Engineer: The target is a DsrH/TusB family sulfur metabolism protein from unclassified Psychrosphaera.

Target sequence: MTTTNSLHILFTSDQWNNVKQLLSSGDKVVFTQDAVYRLPTIKPIDNISFFARELDCSARHIRENEHFEMINDLQWVEFCESANNILSW

Starting nanobody, numbered sequentially: QVQLQESGGGLVQAGDSLRLSCAASGRTSSIVGIGWFRQAPGKEREFVAGIKWVTEKTHYADFVKGRFTISRDNVKNTVYLQMNSLKPEDTAVYYCAALRRNSKLDPEEEYDYWGQGTQVTVSS

Backbone model:
């Protein structure tokens, strides 16, 4: 049975521990705004994809590493259009 | 679970081209990336090329630069390896594999799901 996959959008850096507890296989997490400050210490989670908006990372001097991928505005729109369920944090 | 099926292998002459396909099914939303690996008789399996599923960023082994191209068809959940200017030393079983977490594309140990392989034989 296919379960609903969620897109989790984080706006602040202090919500990650709460989001982590609610992730399901196939979910995507996008770090935006101040949430990108979490990325230098993030660890991979099986079956979960981590992304950050390129604009927010650039503005805050967050460098890409192997544990997340930067996405541009077109990719951002595609994430939102294709998501079955969107949760904001 | 993710299932992967390779196709497109065969016998060709040196200088020819082949396109391998890796069709993904099952819980494909869990895929972070797809890698191609190859194993020649008596040799260890080695990385050939990889692609991140969503962003389509690619990475190639040094020995294949300029000859092979990896790409993805979003509609078909399929990844392709276009192999041009084939040489006898490219003879191997080619495997596709799925990466389930954010990591580099080239370490074999990061991949959890593997296809059964497709034979590519390049005669001189």
């Amino acid at each position: 049975m296919t379960t609903t996959n969620s897109l989790h959008i984080l706006f602040t850096s202090d919500q990650w521990n709460n989001v982590k507890q609610l992730l399901s296989s196939g979910d995507k997490v996008v770090f935006t705004q101040d949430a990108v400050y979490r990325l230098p210490t993030i660890k991979p989670i099986d079956n979960i994809s981590f992304f950050a908006r390129e604009l927010d990372c650039s503005a805050r001097h967050i460098r890409e590493n192997e544990h997340f991928e930067m996405i541009n505005d077109l990719q951002w729109v595609e994430f939102c259009e294709s998501a079955n369920n969107i949760l904001s944090w | 679970q993710v299932q992967l099926q390779e196709s497109g292998g065969g016998l060709v002459q040196a200088g020819d081209s082949l396109r391998l396909s890796c069709a993904a099914s099952g819980r494909t939303s869990s895929i972070v990336g797809i890698g191609w690996f190859r194993q020649a008789p008596g040799k260890e399996r080695e990385f050939v090329a990889g692609i991140k599923w969503v962003t389509e960023k690619t990475h190639y082994a040094d020995f294949v630069k300029g000859r092979f191209t990896i790409s993805r068809d979003n509609v078909k959940n399929t990844v392709y390896l276009q192999m041009n200017s084939l040489k006898p030393e490219d003879t191997a079983v080619y495997y596709c594999a799925a990466l389930r977490r954010n990591s580099k594309l080239d370490p074999e140990e990061e991949y959890d799901y593997w296809g059964q392989g497709t034979q590519v034989t390049v005669s001189s």

All structures and binding effects here are computed, not measured. What does Ser103Lys do in the nanobody's CDR3?

Analyst: It is predicted to be severely damaging. Ser103 makes a backbone-to-backbone hydrogen bond with target Glu66, whereas the mutant cannot be placed reliably. Lysine may be too long here. The starting design remains the reference.

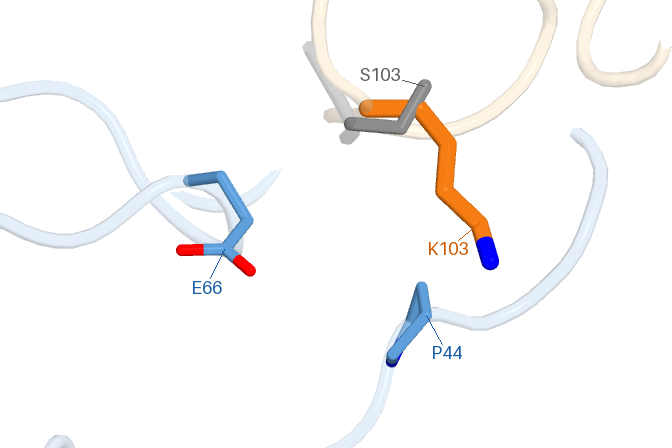
Ser103Lys overlaid on the earlier pose near target Pro44 and Glu66, with the old side chain gray, the new orange and target residues blue. In every panel, a dashed line is a polar contact in that particular model; only those that persist from model to model count as bonds in the text.

Engineer: What about Ser30Ile with Val32Ile, in CDR1?

Analyst: The pair is predicted to improve binding and becomes the reference. Position 30 gives up a hydrogen bond to target Ser25 but still touches Asn47, which Ile32 now reaches too. Binder Arg27 gains a hydrogen bond to the target's Ser25 backbone. Added nonpolar contact may help, though neither edit is isolated.

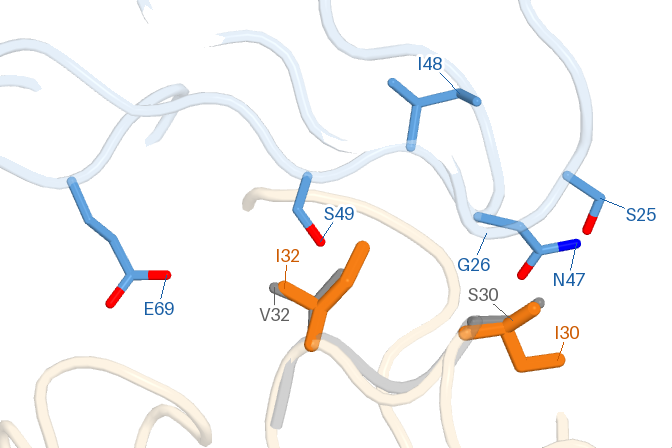
Ser30Ile and Val32Ile near target Ser25, Asn47 and Ser49.

Engineer: And Arg100Ile with Arg101Asn, in CDR3?

Analyst: Together they are predicted to impair binding greatly. Ile100 keeps the backbone bond to target Asn47 but loses the salt bridge to Asp46. Asn101 trades contact with target Pro44 for hydrogen bonds to Asp46 and Asn47, which probably cannot replace the positive charge.

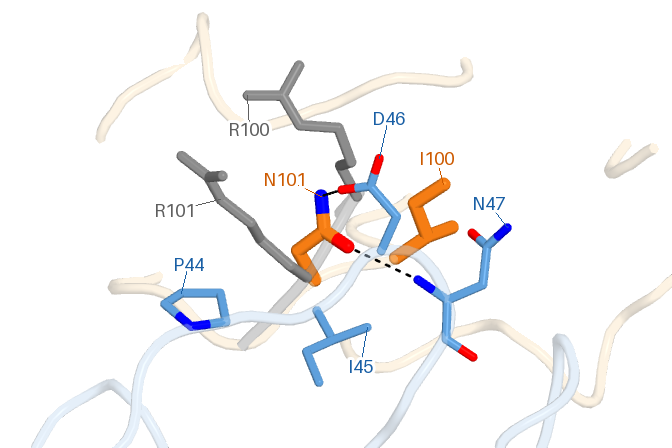
Arg100Ile and Arg101Asn near target Pro44, Asp46 and Asn47.

Engineer: How does Ile30Tyr fare?

Analyst: It is predicted to be tolerated, without gain, so Ile30 stays. The ring extends contact from target Asn47 to Ser25 and Gly26, while binder Arg27 loses its hydrogen bond. These changes may cancel.

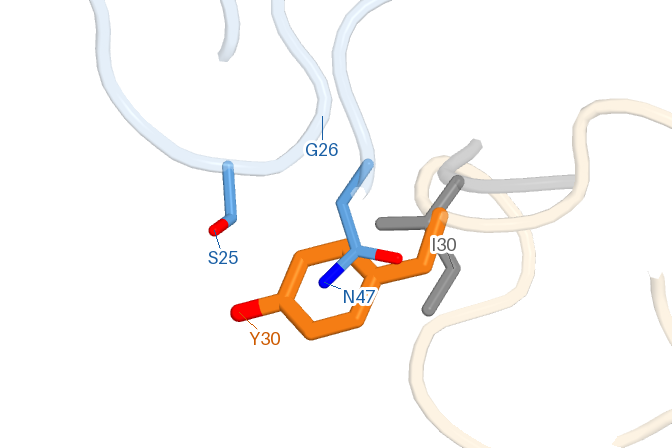
Ile30Tyr near target Ser25, Gly26 and Asn47.

Engineer: What about Ser29Phe, next door?

Analyst: This edit is predicted to be advantageous and joins the reference. A hydrogen bond to target Asn5 gives way to a ring lying against Ser25 and Gly26, where glycine's missing side chain may leave room. Binder Thr55 also reaches target Phe51, although binder Arg27 and Ile32 each lose a contact.

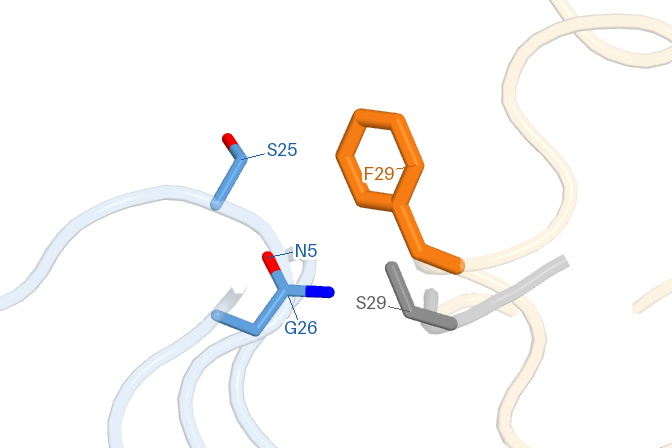
Ser29Phe near target Asn5, Ser25 and Gly26.

Engineer: And Ile30Val with Arg100Tyr?

Analyst: The combination is predicted to be highly damaging. Val30 still touches target Asn47. Tyr100 retains only the backbone bond to that residue, losing a second hydrogen bond and the Asp46 salt bridge, so I suspect position 100.

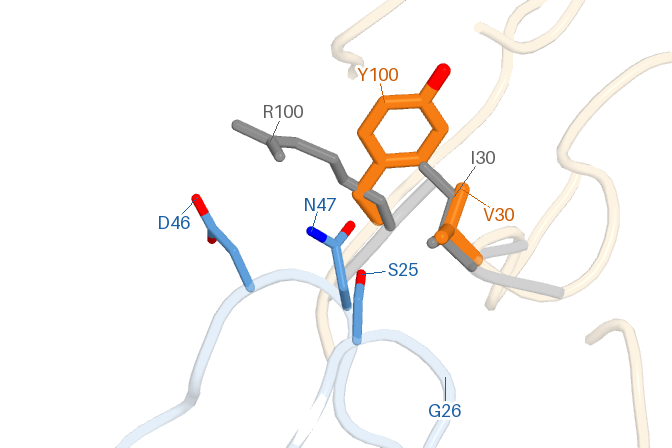
Ile30Val and Arg100Tyr near target Asp46 and Asn47.

Engineer: What does Phe29Thr do?

Analyst: It is predicted to impair binding. Threonine restores the hydrogen bond to target Asn5, but abandons Ser25 and Gly26. Like serine, it apparently offers less than the ring.

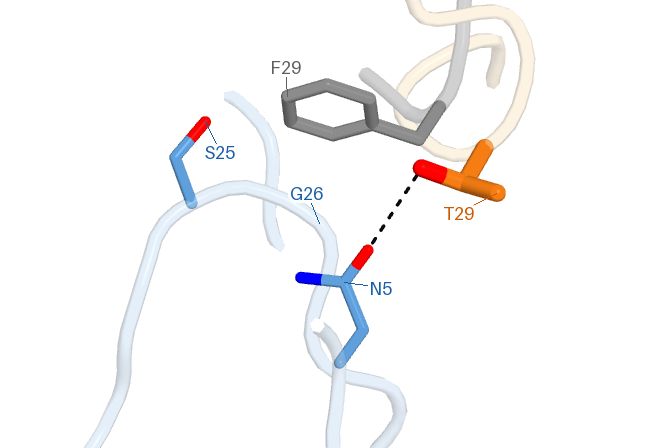
Phe29Thr near target Asn5, Ser25 and Gly26.

Engineer: What about Lys52Arg and Val54Tyr in CDR2, plus Lys104Arg in CDR3?

Analyst: The trio is predicted to improve binding, giving a new reference. Arg52 and Arg104 preserve contacts with target Glu69 and Glu66, respectively. Tyr54 keeps valine's partners, target Phe51 and Phe79, and adds Lys28 and Ser49. Binder Ile32 gains target Ser49, and binder Asn102 gains Phe50 contact and a hydrogen bond to Glu69. Fuller coverage of the aromatic patch is a plausible reason, but no edit earns individual credit.

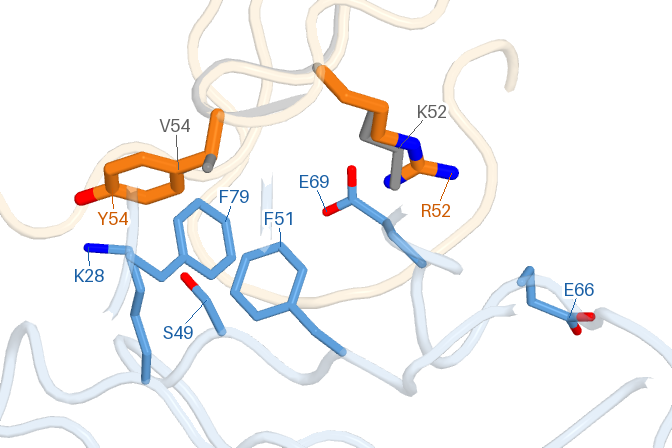
Val54Tyr and Lys52Arg near target Lys28, Phe51, Glu69 and Phe79.

Engineer: And Phe29Ile?

Analyst: It is predicted to be damaging. Phe29 now rests against target Thr3 and Ser25, while isoleucine finds no lasting partner. Hydrophobicity alone seems insufficient.

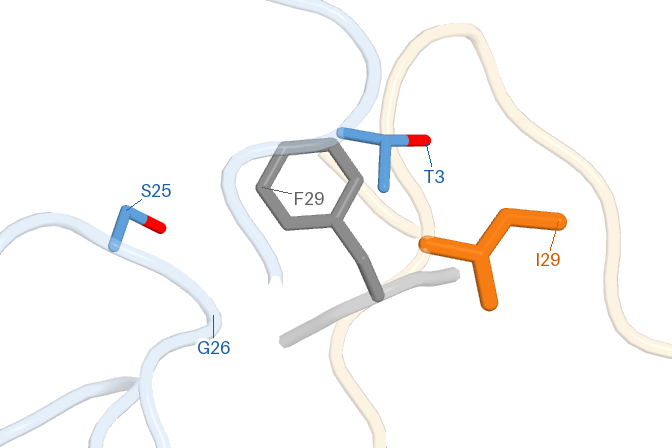
Phe29Ile near target Thr3, Ser25 and Gly26.

Engineer: How about Asn102Ser with Ser103Ala?

Analyst: These edits are predicted to impair binding. Ala103 keeps the backbone bond to target Glu66. Ser102 still touches target His67 and bonds to the Phe50 backbone, but loses the hydrogen bond to Glu69, perhaps because it is shorter.

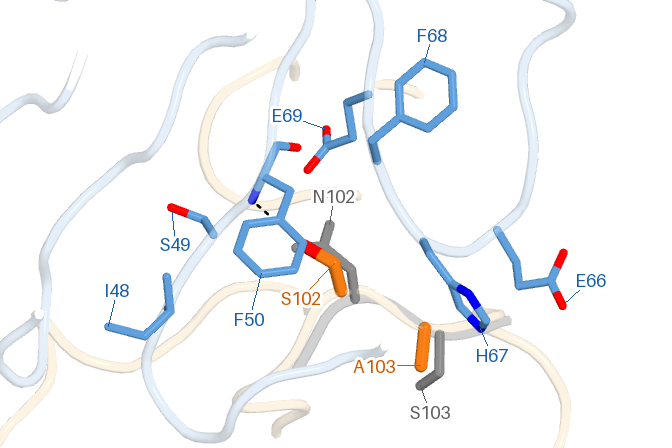
Asn102Ser and Ser103Ala near target Phe50, Glu66, His67 and Glu69.

Engineer: And Arg27Ser, Asn102Asp and Arg104Ser together?

Analyst: They are predicted to be severely damaging, and no dependable binding arrangement emerges. Arg27 only grazes target Ser25 in the reference. Adding negative charge where Asn102 meets target Glu69, and removing positive charge beside Glu66, are likelier causes.

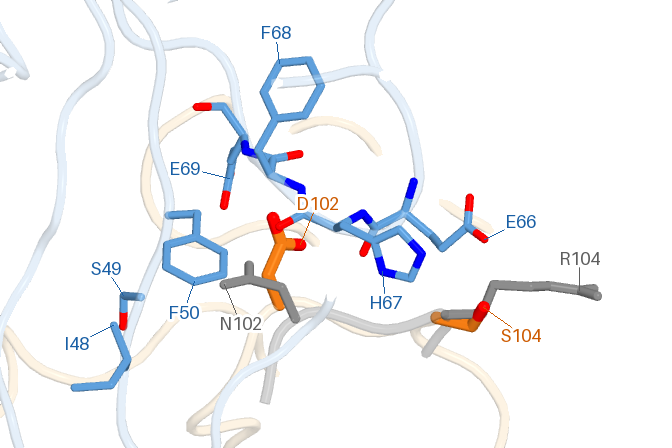
Asn102Asp and Arg104Ser near target Phe50, Glu66 and Glu69.

Engineer: What does Phe29Asn do?

Analyst: It is predicted to be tolerated, with no advantage, so Phe29 stays. Asparagine leaves target Thr3 and Ser25 to both hydrogen-bond with and rest against Asn5, a closer fit than serine or threonine shows. That may compensate, even though binder Asn102 loses its bond to target Glu69.

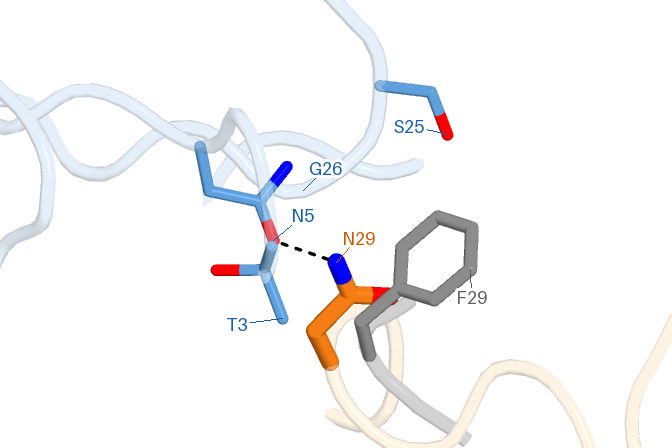
Phe29Asn near target Thr3, Asn5 and Ser25.

Engineer: And Arg104Leu?

Analyst: Predicted binding is essentially unchanged, and the reference keeps Arg104. Both side chains lie against target Glu66, suggesting that this contact does not need a charge.

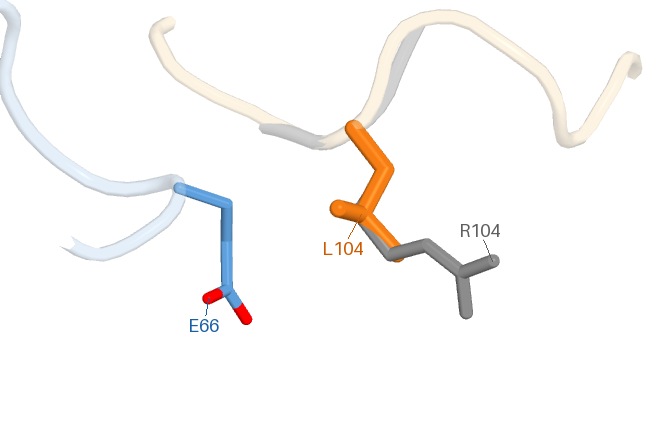
Arg104Leu near target Glu66.

Engineer: What about Arg100Val, Asn102Phe and Arg104Ser?

Analyst: This mutant is predicted to impair binding greatly, and its placement is uncertain. It removes the side chains that form a salt bridge to target Asp46, hydrogen-bond to Phe50 and Glu69, and touch Glu66. Their separate costs are unknown.

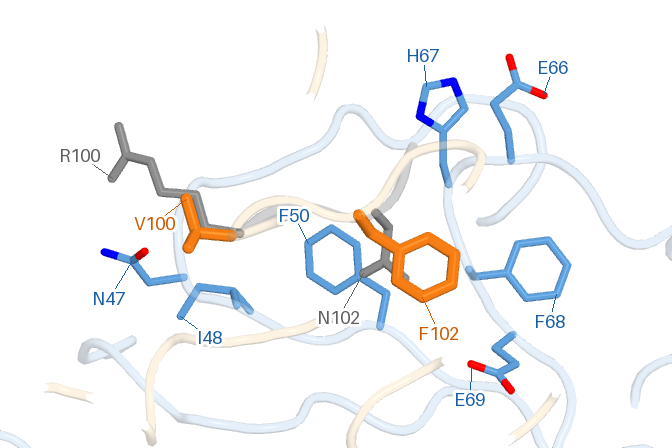
Arg100Val and Asn102Phe near target Asn47, Phe50 and Glu69.

Engineer: And Arg27Gln with Ile32Phe?

Analyst: The pair is predicted to be highly damaging. Position 27 stays marginal, brushing target Thr3 instead of Ser25. Phe32 keeps target Ser49 and reaches Glu69, which loses its hydrogen bond from binder Asn102. The ring may crowd that site, but the contacts hardly explain so large a drop.

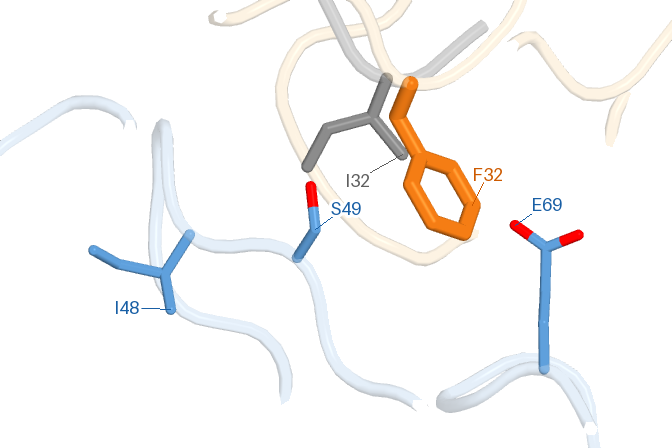
Ile32Phe near target Ile48, Ser49 and Glu69.

Engineer: What does Arg101Leu do?

Analyst: It is predicted to impair binding severely. Leucine still touches target Pro44 and Asp46 and adds Ile45, but cannot form the salt bridge this reference has with Asp46. Binder Ile32, Arg100 and Asn102 also lose contacts. Charge appears more valuable here than nonpolar surface.

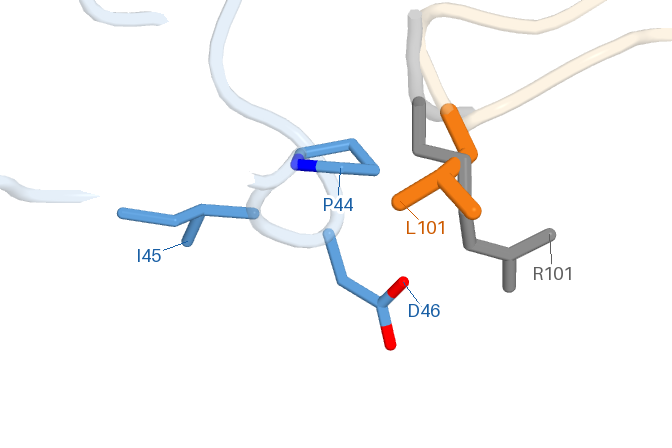
Arg101Leu near target Pro44, Ile45 and Asp46.

Engineer: And Thr55Phe, in CDR2?

Analyst: It is predicted to be very damaging. The ring keeps target Phe51 and reaches Ile71, Gln75 and Phe79, but sacrifices threonine's hydrogen bond to Glu69. CDR1 contacts also rearrange, so its bulk may displace the nanobody.

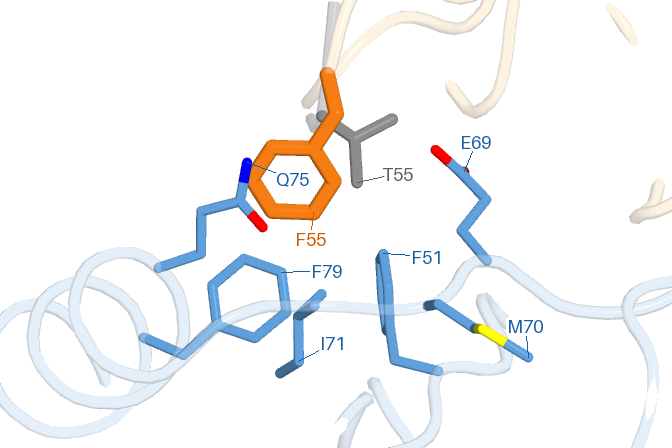
Thr55Phe near target Phe51, Glu69, Ile71, Gln75 and Phe79.

Engineer: What about Ile30Ser, Arg100Thr and Leu105Phe?

Analyst: Together they are predicted to impair binding greatly. Ser30 only skims target Ser25 and Asn47, and CDR3 position 105 has no lasting target contact either way. Thr100 keeps just the Asn47 backbone bond, and binder Asn102 loses its bond to target Glu69. The missing Asp46 salt bridge is again a suspect.

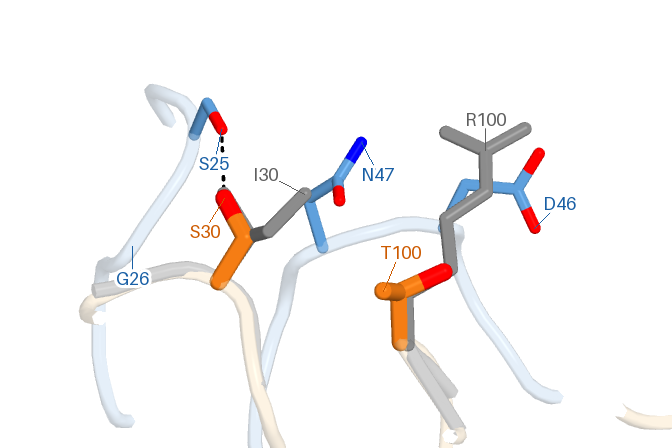
Arg100Thr and Ile30Ser near target Ser25, Asp46 and Asn47.

Engineer: Which design comes out best?

Analyst: The reference carrying Ser29Phe, Ser30Ile, Val32Ile, Lys52Arg, Val54Tyr and Lys104Arg. It is predicted to bind far better than the start, with a confidently modelled interface.

Final sequence: QVQLQESGGGLVQAGDSLRLSCAASGRTFIIIGIGWFRQAPGKEREFVAGIRWYTEKTHYADFVKGRFTISRDNVKNTVYLQMNSLKPEDTAVYYCAALRRNSRLDPEEEYDYWGQGTQVTVSS

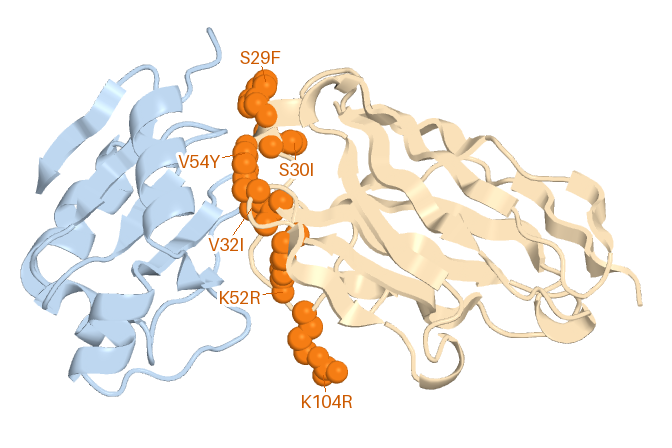
The final complex, with the target pale blue, the nanobody pale orange and side chains differing from the start as orange spheres.

Engineer: What does this target want from a binder?

Analyst: The predictions favor positive charge at target Asp46, supplied by binder Arg100 and Arg101. Every mutant replacing either fares much worse, though only Arg101 is changed alone. They also favor compact polar residues, binder Thr55 and Asn102, hydrogen-bonding to target Glu69, with Asn102 also holding the Phe50 backbone. Binder Ser103 pairs with the target's Glu66 backbone, and binder Lys57 keeps an untested salt bridge to Glu64.

Around that core, the favored design places Tyr54 over target Phe51 and Phe79, and isoleucines at 30 and 32 against target Asn47 and Ser49. Binder position 29 suits phenylalanine or asparagine, 30 also accepts tyrosine, and 104 takes arginine or leucine.

The predictions argue against lysine at 103, phenylalanine at 55, and threonine or isoleucine at 29. Less certainly, they disfavor a ring at 32 or an acid at 102. Extra nonpolar contact is favored only where the salt bridges and hydrogen bonds of the core survive.